# Designing a minibinder against a YceI-like protein

The target is a lipid/polyisoprenoid-binding YceI-like domain-containing protein from the Bacteroidota/Chlorobiota group.

Target sequence: MKKLFLFIALFVVTNSFAQKYFTRTGSISFYSKAPMENIEATNKQASCVVEFSTGDVAFTVLIKGFQFEKALMQEHFNENYLESDKYPKAEFRGKIAEKIDVTKEGTYDVNVSGTMNIHGVSNQVQTKGKITVKQGSAILQAEFNIGLKDYKIDIPSVVKDKISSTVKIVVNADCKPLKK

Starting minibinder: PPRRYADMTPEERRLYDRLMRILRRKAEAPKGEEGRSIRFLRFFLADVAPGLSAEELRALIRELQ

This is the structural model for those sequences.
């Protein structure tokens, strides 16, 4: 009994560390329709931590890190973010509903729910995603929309048909096991 | 191709410049969700406004004043 308990306790501790995955180079893109050209930006420095034993997941991205393909759009973006912002990042903290066995390679459909905070405004989000387990990685993918009004951004009525009221978010994070 | 500021009529340019001054003043308000909303909208409106007519620019100015 005592020797079996010690073996079980050691095994549990080892598994807990092996089930935490992380990256600082996750990709988050946003897309918004505009009359002249679609607006697209990508940030490849998103931080992601996922704990598969609990299903806890968190993302953090600095808004200033978004890169635009069009130089004029990048200039306008930079001008709007030249001054310090009290809330310089977007954050997500949530749960993956499904239990994922990180020892079994494959692609798993998952349901993710939690709190998204953008510029200090929090909303509940529920979305579907995919987790691909491979040797040495867990790739987290999701695609979902956010409403500008939910984050206190009101589109003027004159341009409501020219600026999308929703923004599409695409997430791709290749997370590696957190090793000691 | 997107319509550019250089392609605007003199009246459209005057209205565009007035709109950008209004948006800049509102975005400099130090507090609250309105300031954040206006900074976000300035980014999008810089892309949209060169494609607006003088009538649309006037209407937008009225709404945002």
């Amino acid at each position: 009994m005592k020797k079996l308990f010690l073996f079980i306790a050691l095994f549990v501790v080892t598994n807990s560390f092996a089930q935490k995955y992380f990256t600082r180079t996750g990709s988050i893109s946003f897309y918004s329709k505009a009359p002249m050209e679609n607006i697209e930006a990508t940030n490849k420095q998103a931080s992601c931590v996922v704990e598969f034993s609990t299903g806890d997941v968190a993302f953090t991205v600095l808004i200033k890190g978004f890169q635009f393909e069009k130089a004029l759009m990048q200039e306008h973006f930079n001008e709007n973010y030249l001054e310090s912002d009290k809330y310089p990042k977007a954050e997500f903290r949530g749960k993956i509903a499904e239990k994922i066995d990180v020892t079994k390679e494959g692609t798993y459909d998952v349901n993710v729910s939690g709190t998204m905070n953008i510029h200090g405004v929090s909303n509940q989000v529920q979305t579907k995603g995919k987790i691909t387990v491979k040797q040495g990685s867990a790739i987290l993918q999701a695609e979902f929309n956010i409403g500008l009004k939910d984050y206190k951004i009101d589109i003027p009525s004159v341009v409501k048909d020219k600026i999308s009221s929703t923004v599409k978010i695409v997430v791709n994070a290749d997370c590696k096991p957190l090793k000691k | 191709p997107p319509r550019r500021y250089a392609d605007m009529t003199p009246e459209e340019r005057r209205l565009y410049d007035r709109l950008m001054r209004i948006l800049r003043r509102k975005a400099e308000a130090p507090k609250g969700e309105e300031g954040r909303s206006i900074r976000f909208l300035r980014f999008f409106l810089a892309d949209v406004a060169p494609g607006l007519s003088a009538e649309e620019l006037r209407a937008l100015i009225r709404e945002l004043q």

All structures and binding outcomes here are computational predictions, and none has been measured.

## 1. L52M and E56Q

Problem: What happens when the binder takes L52M in a loop and E56Q in helix 3?

Solution: The pair is expected to hurt, so the starting sequence remains the working design. Methionine is more flexible than leucine, and glutamine removes a negative charge. However, neither design docks reliably, which makes the comparison uncertain and leaves no contacts to explain it.

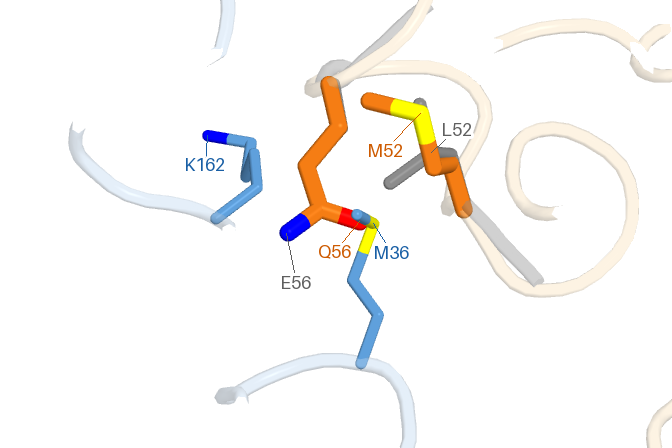
L52M and E56Q with target Met36 and Lys162, the old binder laid onto the new pose; in close-ups, old side chains are gray, new ones orange and target residues blue. These views use one predicted model apiece and draw its polar contacts as dashes; the discussion ignores those that don't recur across predictions.

## 2. E33L and L52E

Problem: Suppose a charge and a greasy side chain trade places, with E33L in helix 2 and L52E in the loop. How does the mutant fare?

Solution: Predicted binding is weaker, and both substitutions are dropped. The binder's placement is still unresolved, so neither can be tied to a particular contact.

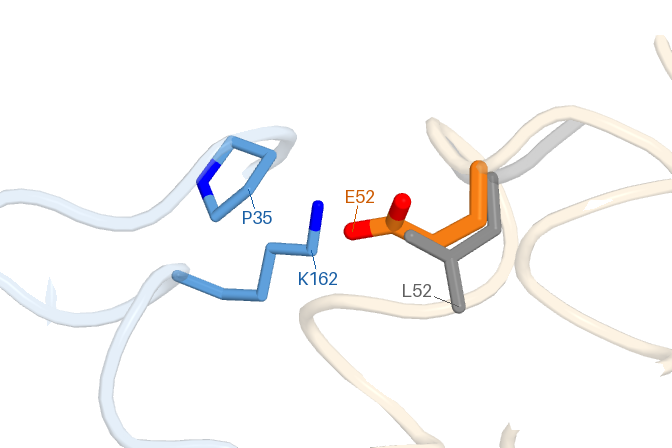
L52E with target Pro35 and Lys162, the old binder laid onto the new pose.

## 3. L60H

Problem: What does L60H do by putting a polar ring into the binder's helix 3?

Solution: The predicted effect is negative, and Leu60 stays. Histidine is less hydrophobic than leucine and less favorable in a helix, but without a dependable model of the complex the cause remains open.

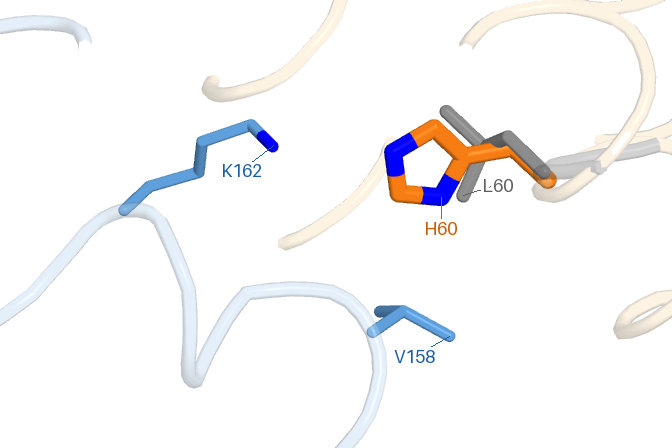
L60H with target Val158 and Lys162, the old binder laid onto the new pose.

## 4. L60I

Problem: And L60I, which keeps the size of that side chain but moves its branch?

Solution: This mutant is also predicted to bind more weakly and is set aside. Isoleucine branches next to the backbone, which helices tolerate less well. Both results at position 60 could reflect leucine's helical preference, though both come from uncertain poses.

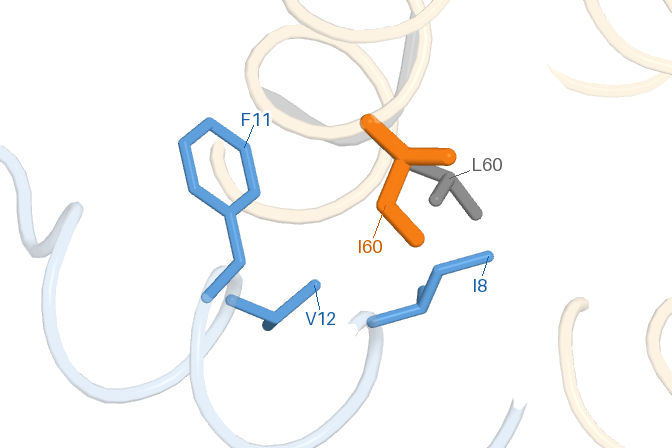
L60I with target Ile8, Phe11 and Val12, the old binder laid onto the new pose.

## 5. D47Q

Problem: D47Q replaces a short acid in the binder's helix 2 with a longer, neutral amide. What follows?

Solution: The modelled interface improves greatly, and this mutant becomes the working design. For the first time the binder settles into a well-defined position. Its Gln47 rests against target Ile39 and hydrogen-bonds to target His76. Glutamine probably suits this partly nonpolar spot because it can reach the histidine without bringing a charge up against the isoleucine.

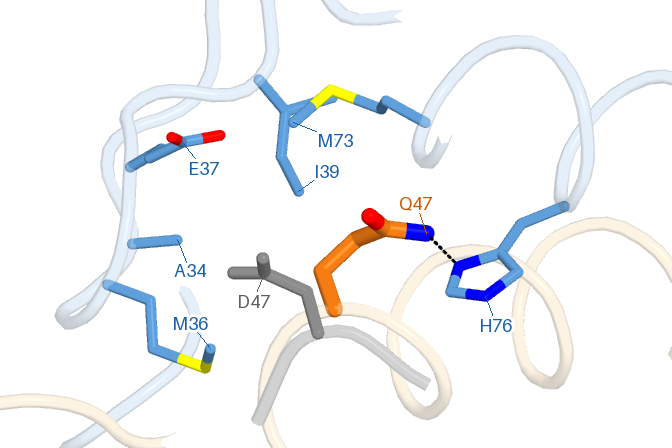
D47Q among target residues including Ile39, Met73 and His76.

## 6. F43W and G51K

Problem: What comes of enlarging two residues in helix 2, through F43W and G51K?

Solution: Predicted binding weakens, so neither is kept. Binder Trp43 touches the same target residues as Phe43 (Ile39, Phe68, Met73, His76 and Phe77) and adds a hydrogen bond to the Met73 backbone. Where Gly51 had no lasting contact, binder Lys51 meets target Met36, hydrogen-bonds to its backbone and forms a salt bridge with target Glu37.

Farther along, binder Phe40 leaves target Ile63 and His119, and binder Leu41 leaves target Pro156, while other contacts appear. The added bulk may shift the helix, but neither substitution can be singled out. New polar bonds do not guarantee a better fit overall.

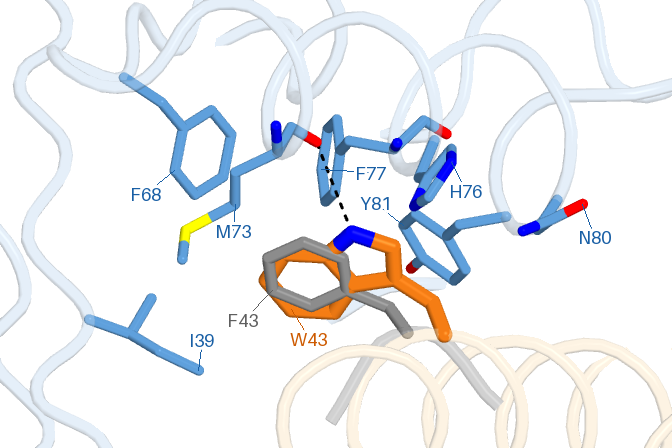
F43W among target residues including Ile39, Phe68, Met73, His76 and Phe77.

## 7. R36S and S37A

Problem: Now two neighbors in helix 2 shrink, with R36S and S37A. Which way does the prediction move?

Solution: The mutant is predicted to bind more tightly, and both substitutions enter the working design. Binder Arg36 simply leaned on target His119. Ser36 keeps that contact, hydrogen-bonds to the histidine, and bonds through its backbone to target Tyr81.

Binder Ala37 gives up the serine's hydrogen bonds to the backbone of target Tyr151 and Lys152. It still lies against target Lys152 and Ile153, and bonds to His119 through its own backbone. Binder Leu45 also reaches target Val159. The helix may sit more snugly, with alanine steadying its fold, but the credit belongs to the pair.

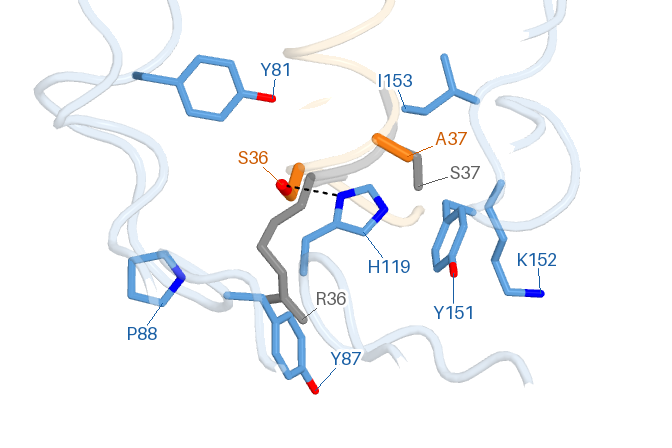
R36S and S37A with target residues including Tyr81, His119, Tyr151, Lys152 and Ile153.

## 8. S36Y

Problem: How does the interface respond when S36Y puts a large aromatic ring at binder position 36?

Solution: Predicted binding is essentially unchanged, and Ser36 is retained. Tyrosine loses the hydrogen bonds to target Tyr81 and His119 but lies against target Pro88 and His119. Contacts elsewhere are both gained and lost. Ring packing may offset the missing bonds, which suggests that small size is not essential here.

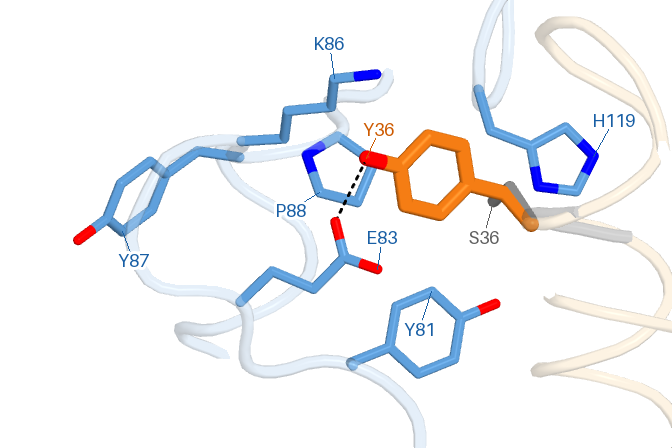
S36Y with target residues including Tyr81, Pro88 and His119.

## 9. P2N

Problem: What is the effect of P2N, in the loop at the binder's N-terminus?

Solution: The predicted effect is neutral, and the working design keeps Pro2. The proline touches target Met36, whereas asparagine finds no stable partner. The salt bridge from binder Arg4 to target Glu37 also goes, as does the hydrogen bond from binder Arg39 to the backbone of target Asn80. These contacts appear to contribute little.

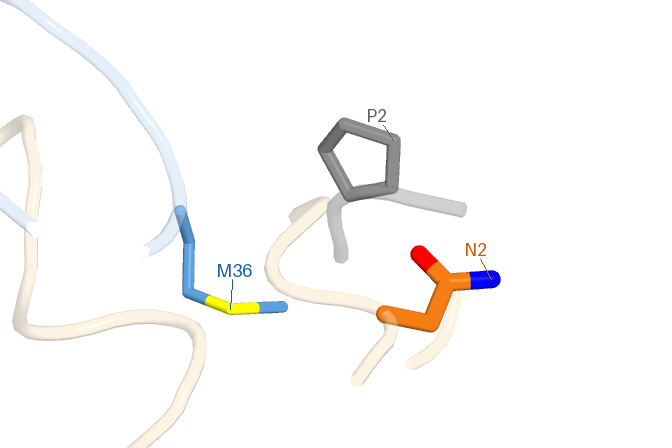
P2N with target Met36.

## 10. Q47D

Problem: With Ser36 and Ala37 now in the binder, what happens if Q47D restores the original aspartate?

Solution: The modelled interface deteriorates sharply, so Gln47 stays. The whole binder loses its defined position, and with it the glutamine's contact with target Ile39 and hydrogen bond to target His76. This mirrors trial 5 and supports the inference that a short, charged side chain fits poorly here.

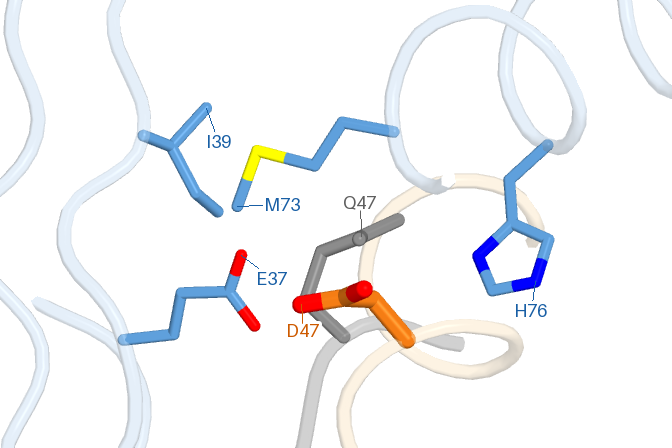
Q47D with target Glu37, Ile39, Met73 and His76.

## 11. L52K

Problem: L52K places a positive charge in the binder's loop after helix 2. What should we expect?

Solution: It is expected to hurt severely and is discarded. Binder Leu52 nestles against target Val159 and Lys162, but the lysine mutant has no reliable docking position. Like charges might repel here. Yet the mutants carrying methionine and glutamate also lost ground, albeit with second substitutions and uncertain poses, so the broader inference is that leucine's branched, nonpolar shape suits this site.

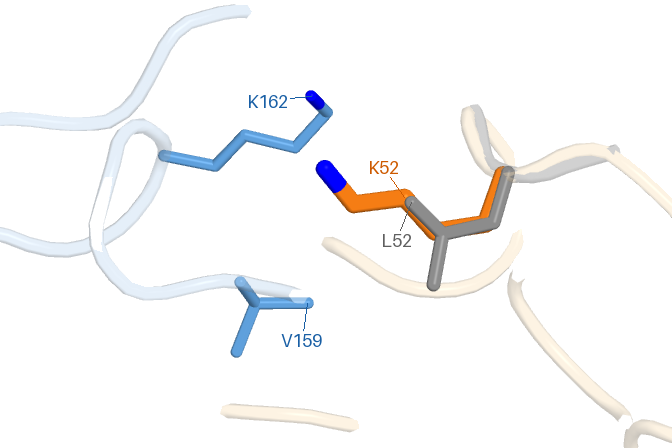
L52K with target Val159 and Lys162, the mutant laid onto the earlier design's pose.

## 12. F40L

Problem: F40L exchanges an aromatic ring for a smaller aliphatic group in the binder's helix 2. What is the result?

Solution: Predicted binding is stronger, and Leu40 joins the working design. Phe40 touched target Ile63, Tyr81, His119 and Ile153, with a backbone hydrogen bond to Tyr81. Leucine keeps only the packing against Tyr81 and Ile153.

Its neighbors gain, however. Binder Ser36 meets target Pro88, binder Arg39 trades its contacts with target Asn80 for a hydrogen bond to the Tyr81 backbone, and binder Arg42 forms a salt bridge with target Glu83. Leucine may let the helix settle better while still covering the hydrophobic patch.

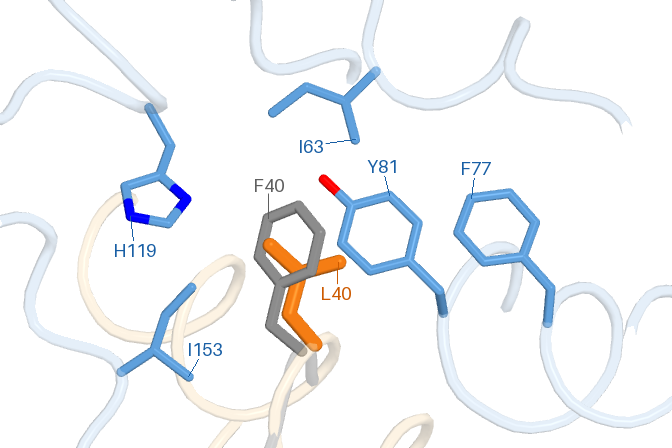
F40L with target Ile63, Phe77, Tyr81, His119 and Ile153.

## 13. L40T

Problem: What if L40T makes the same binder position smaller still, and polar?

Solution: The mutant is predicted to bind more weakly, so Leu40 remains. Threonine still touches target Ile153 but swaps packing against target Tyr81 for a hydrogen bond. Binder Ser36 loses its bonds to target Tyr81 and His119 and its contact with Pro88. Taken together, phenylalanine, leucine and threonine suggest a site best filled by a medium-sized hydrophobic group.

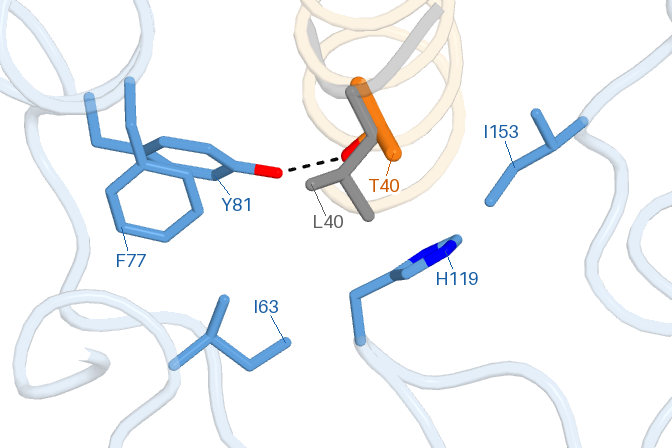
L40T with target Ile63, Phe77, Tyr81, His119 and Ile153.

## 14. E33A and A46S

Problem: How does the binder respond to E33A and A46S together, both in helix 2?

Solution: The predicted effect is strongly negative, and neither is carried forward. Binder Glu33 lay against target His119, whereas Ala33 touches target Tyr151 and bonds through its backbone to target Asn123. Binder Ser46 lacks the alanine's contact with target His76.

Binder Ser36 also loses its hold on target Tyr81, Pro88 and His119, while binder Arg39 moves against His119. The helix seems to have slipped, though this mutant cannot tell us which substitution is responsible.

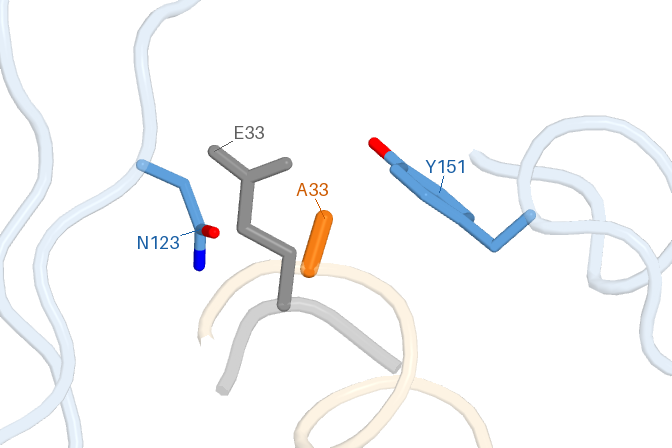
E33A with target Asn123 and Tyr151, the old binder laid onto the new pose.

## 15. E33A

Problem: What does E33A do on its own?

Solution: Predicted binding is again far weaker, and Glu33 stays. Binder Ala33 makes the same move from target His119 to Tyr151 and Asn123. Binder Ser36 leaves target Pro88, and binder Arg39 loses target Ser84 and its bond to the Tyr81 backbone.

E33A is therefore sufficient for a large predicted loss, while the effect of A46S alone remains unknown. The long, polar glutamate probably helps position this end of the helix beside His119.

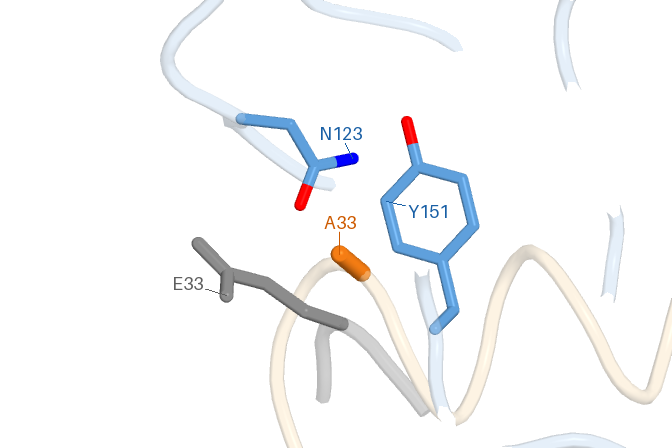
E33A alone with target Asn123 and Tyr151, the old binder laid onto the new pose.

## 16. Q47I

Problem: Q47I puts a branched hydrophobic residue at binder position 47. How does it compare with glutamine?

Solution: The modelled interface deteriorates, and Gln47 is kept. Isoleucine preserves the contacts with target Ile39, Met73 and His76 but cannot hydrogen-bond to the histidine. The loss is milder than with aspartate, and the binder stays docked. Being uncharged thus seems to supply part of what this site needs, with the amide's hydrogen bond adding more.

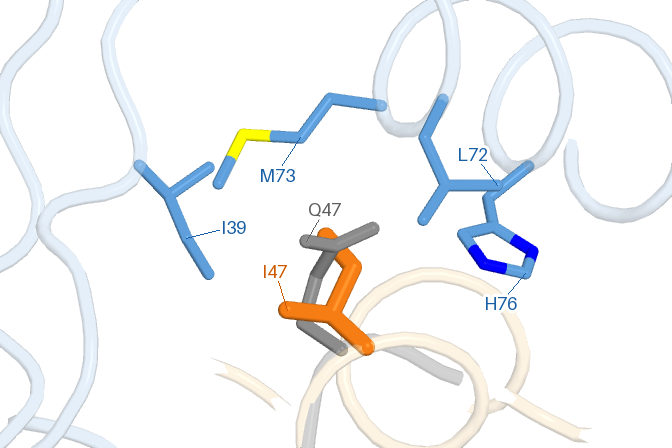
Q47I with target Ile39, Leu72, Met73 and His76.

## What this target wants from a binder

The best design overall is the mutant from trial 12, carrying R36S, S37A, F40L and D47Q. It docks with confidence and is predicted to bind far more tightly than the starting design.

Final sequence: PPRRYADMTPEERRLYDRLMRILRRKAEAPKGEEGSAIRLLRFFLAQVAPGLSAEELRALIRELQ

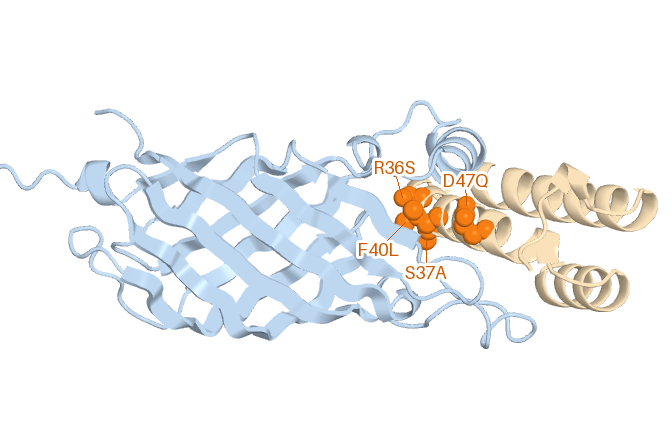
The whole final complex, with the target pale blue, the binder pale orange and side chains that differ from the start as orange spheres.

The predictions favor an interface carried by the binder's helix 2, with a hydrophobic center. Binder Phe43 sits among target Ile39, Phe68, Met73, His76 and Phe77, and binder Phe44, never varied, meets target Ile39, Leu148, Ile153 and Ile163. Position 40 does best with a medium-sized hydrophobic residue against target Tyr81 and Ile153. Position 47 favors a neutral side chain that can both pack and hydrogen-bond to target His76.

Near target His119, the models favor glutamate at binder position 33 and serine or tyrosine at 36, alongside alanine at 37. Binder Arg24 and Arg42 pair with target Glu83, although their importance is untested. On the other flank, the nonpolar binder residues Leu45, Val48, Leu52, Leu60 and Leu64 cover the target loop from Pro156 to Ile163.

Above all, the predictions argue against aspartate at 47, lysine at 52 and alanine at 33. They also disfavor threonine at 40, isoleucine at 47 and the combination of Trp43 with Lys51. They reward the fit of the whole helix more than extra contacts at any one residue.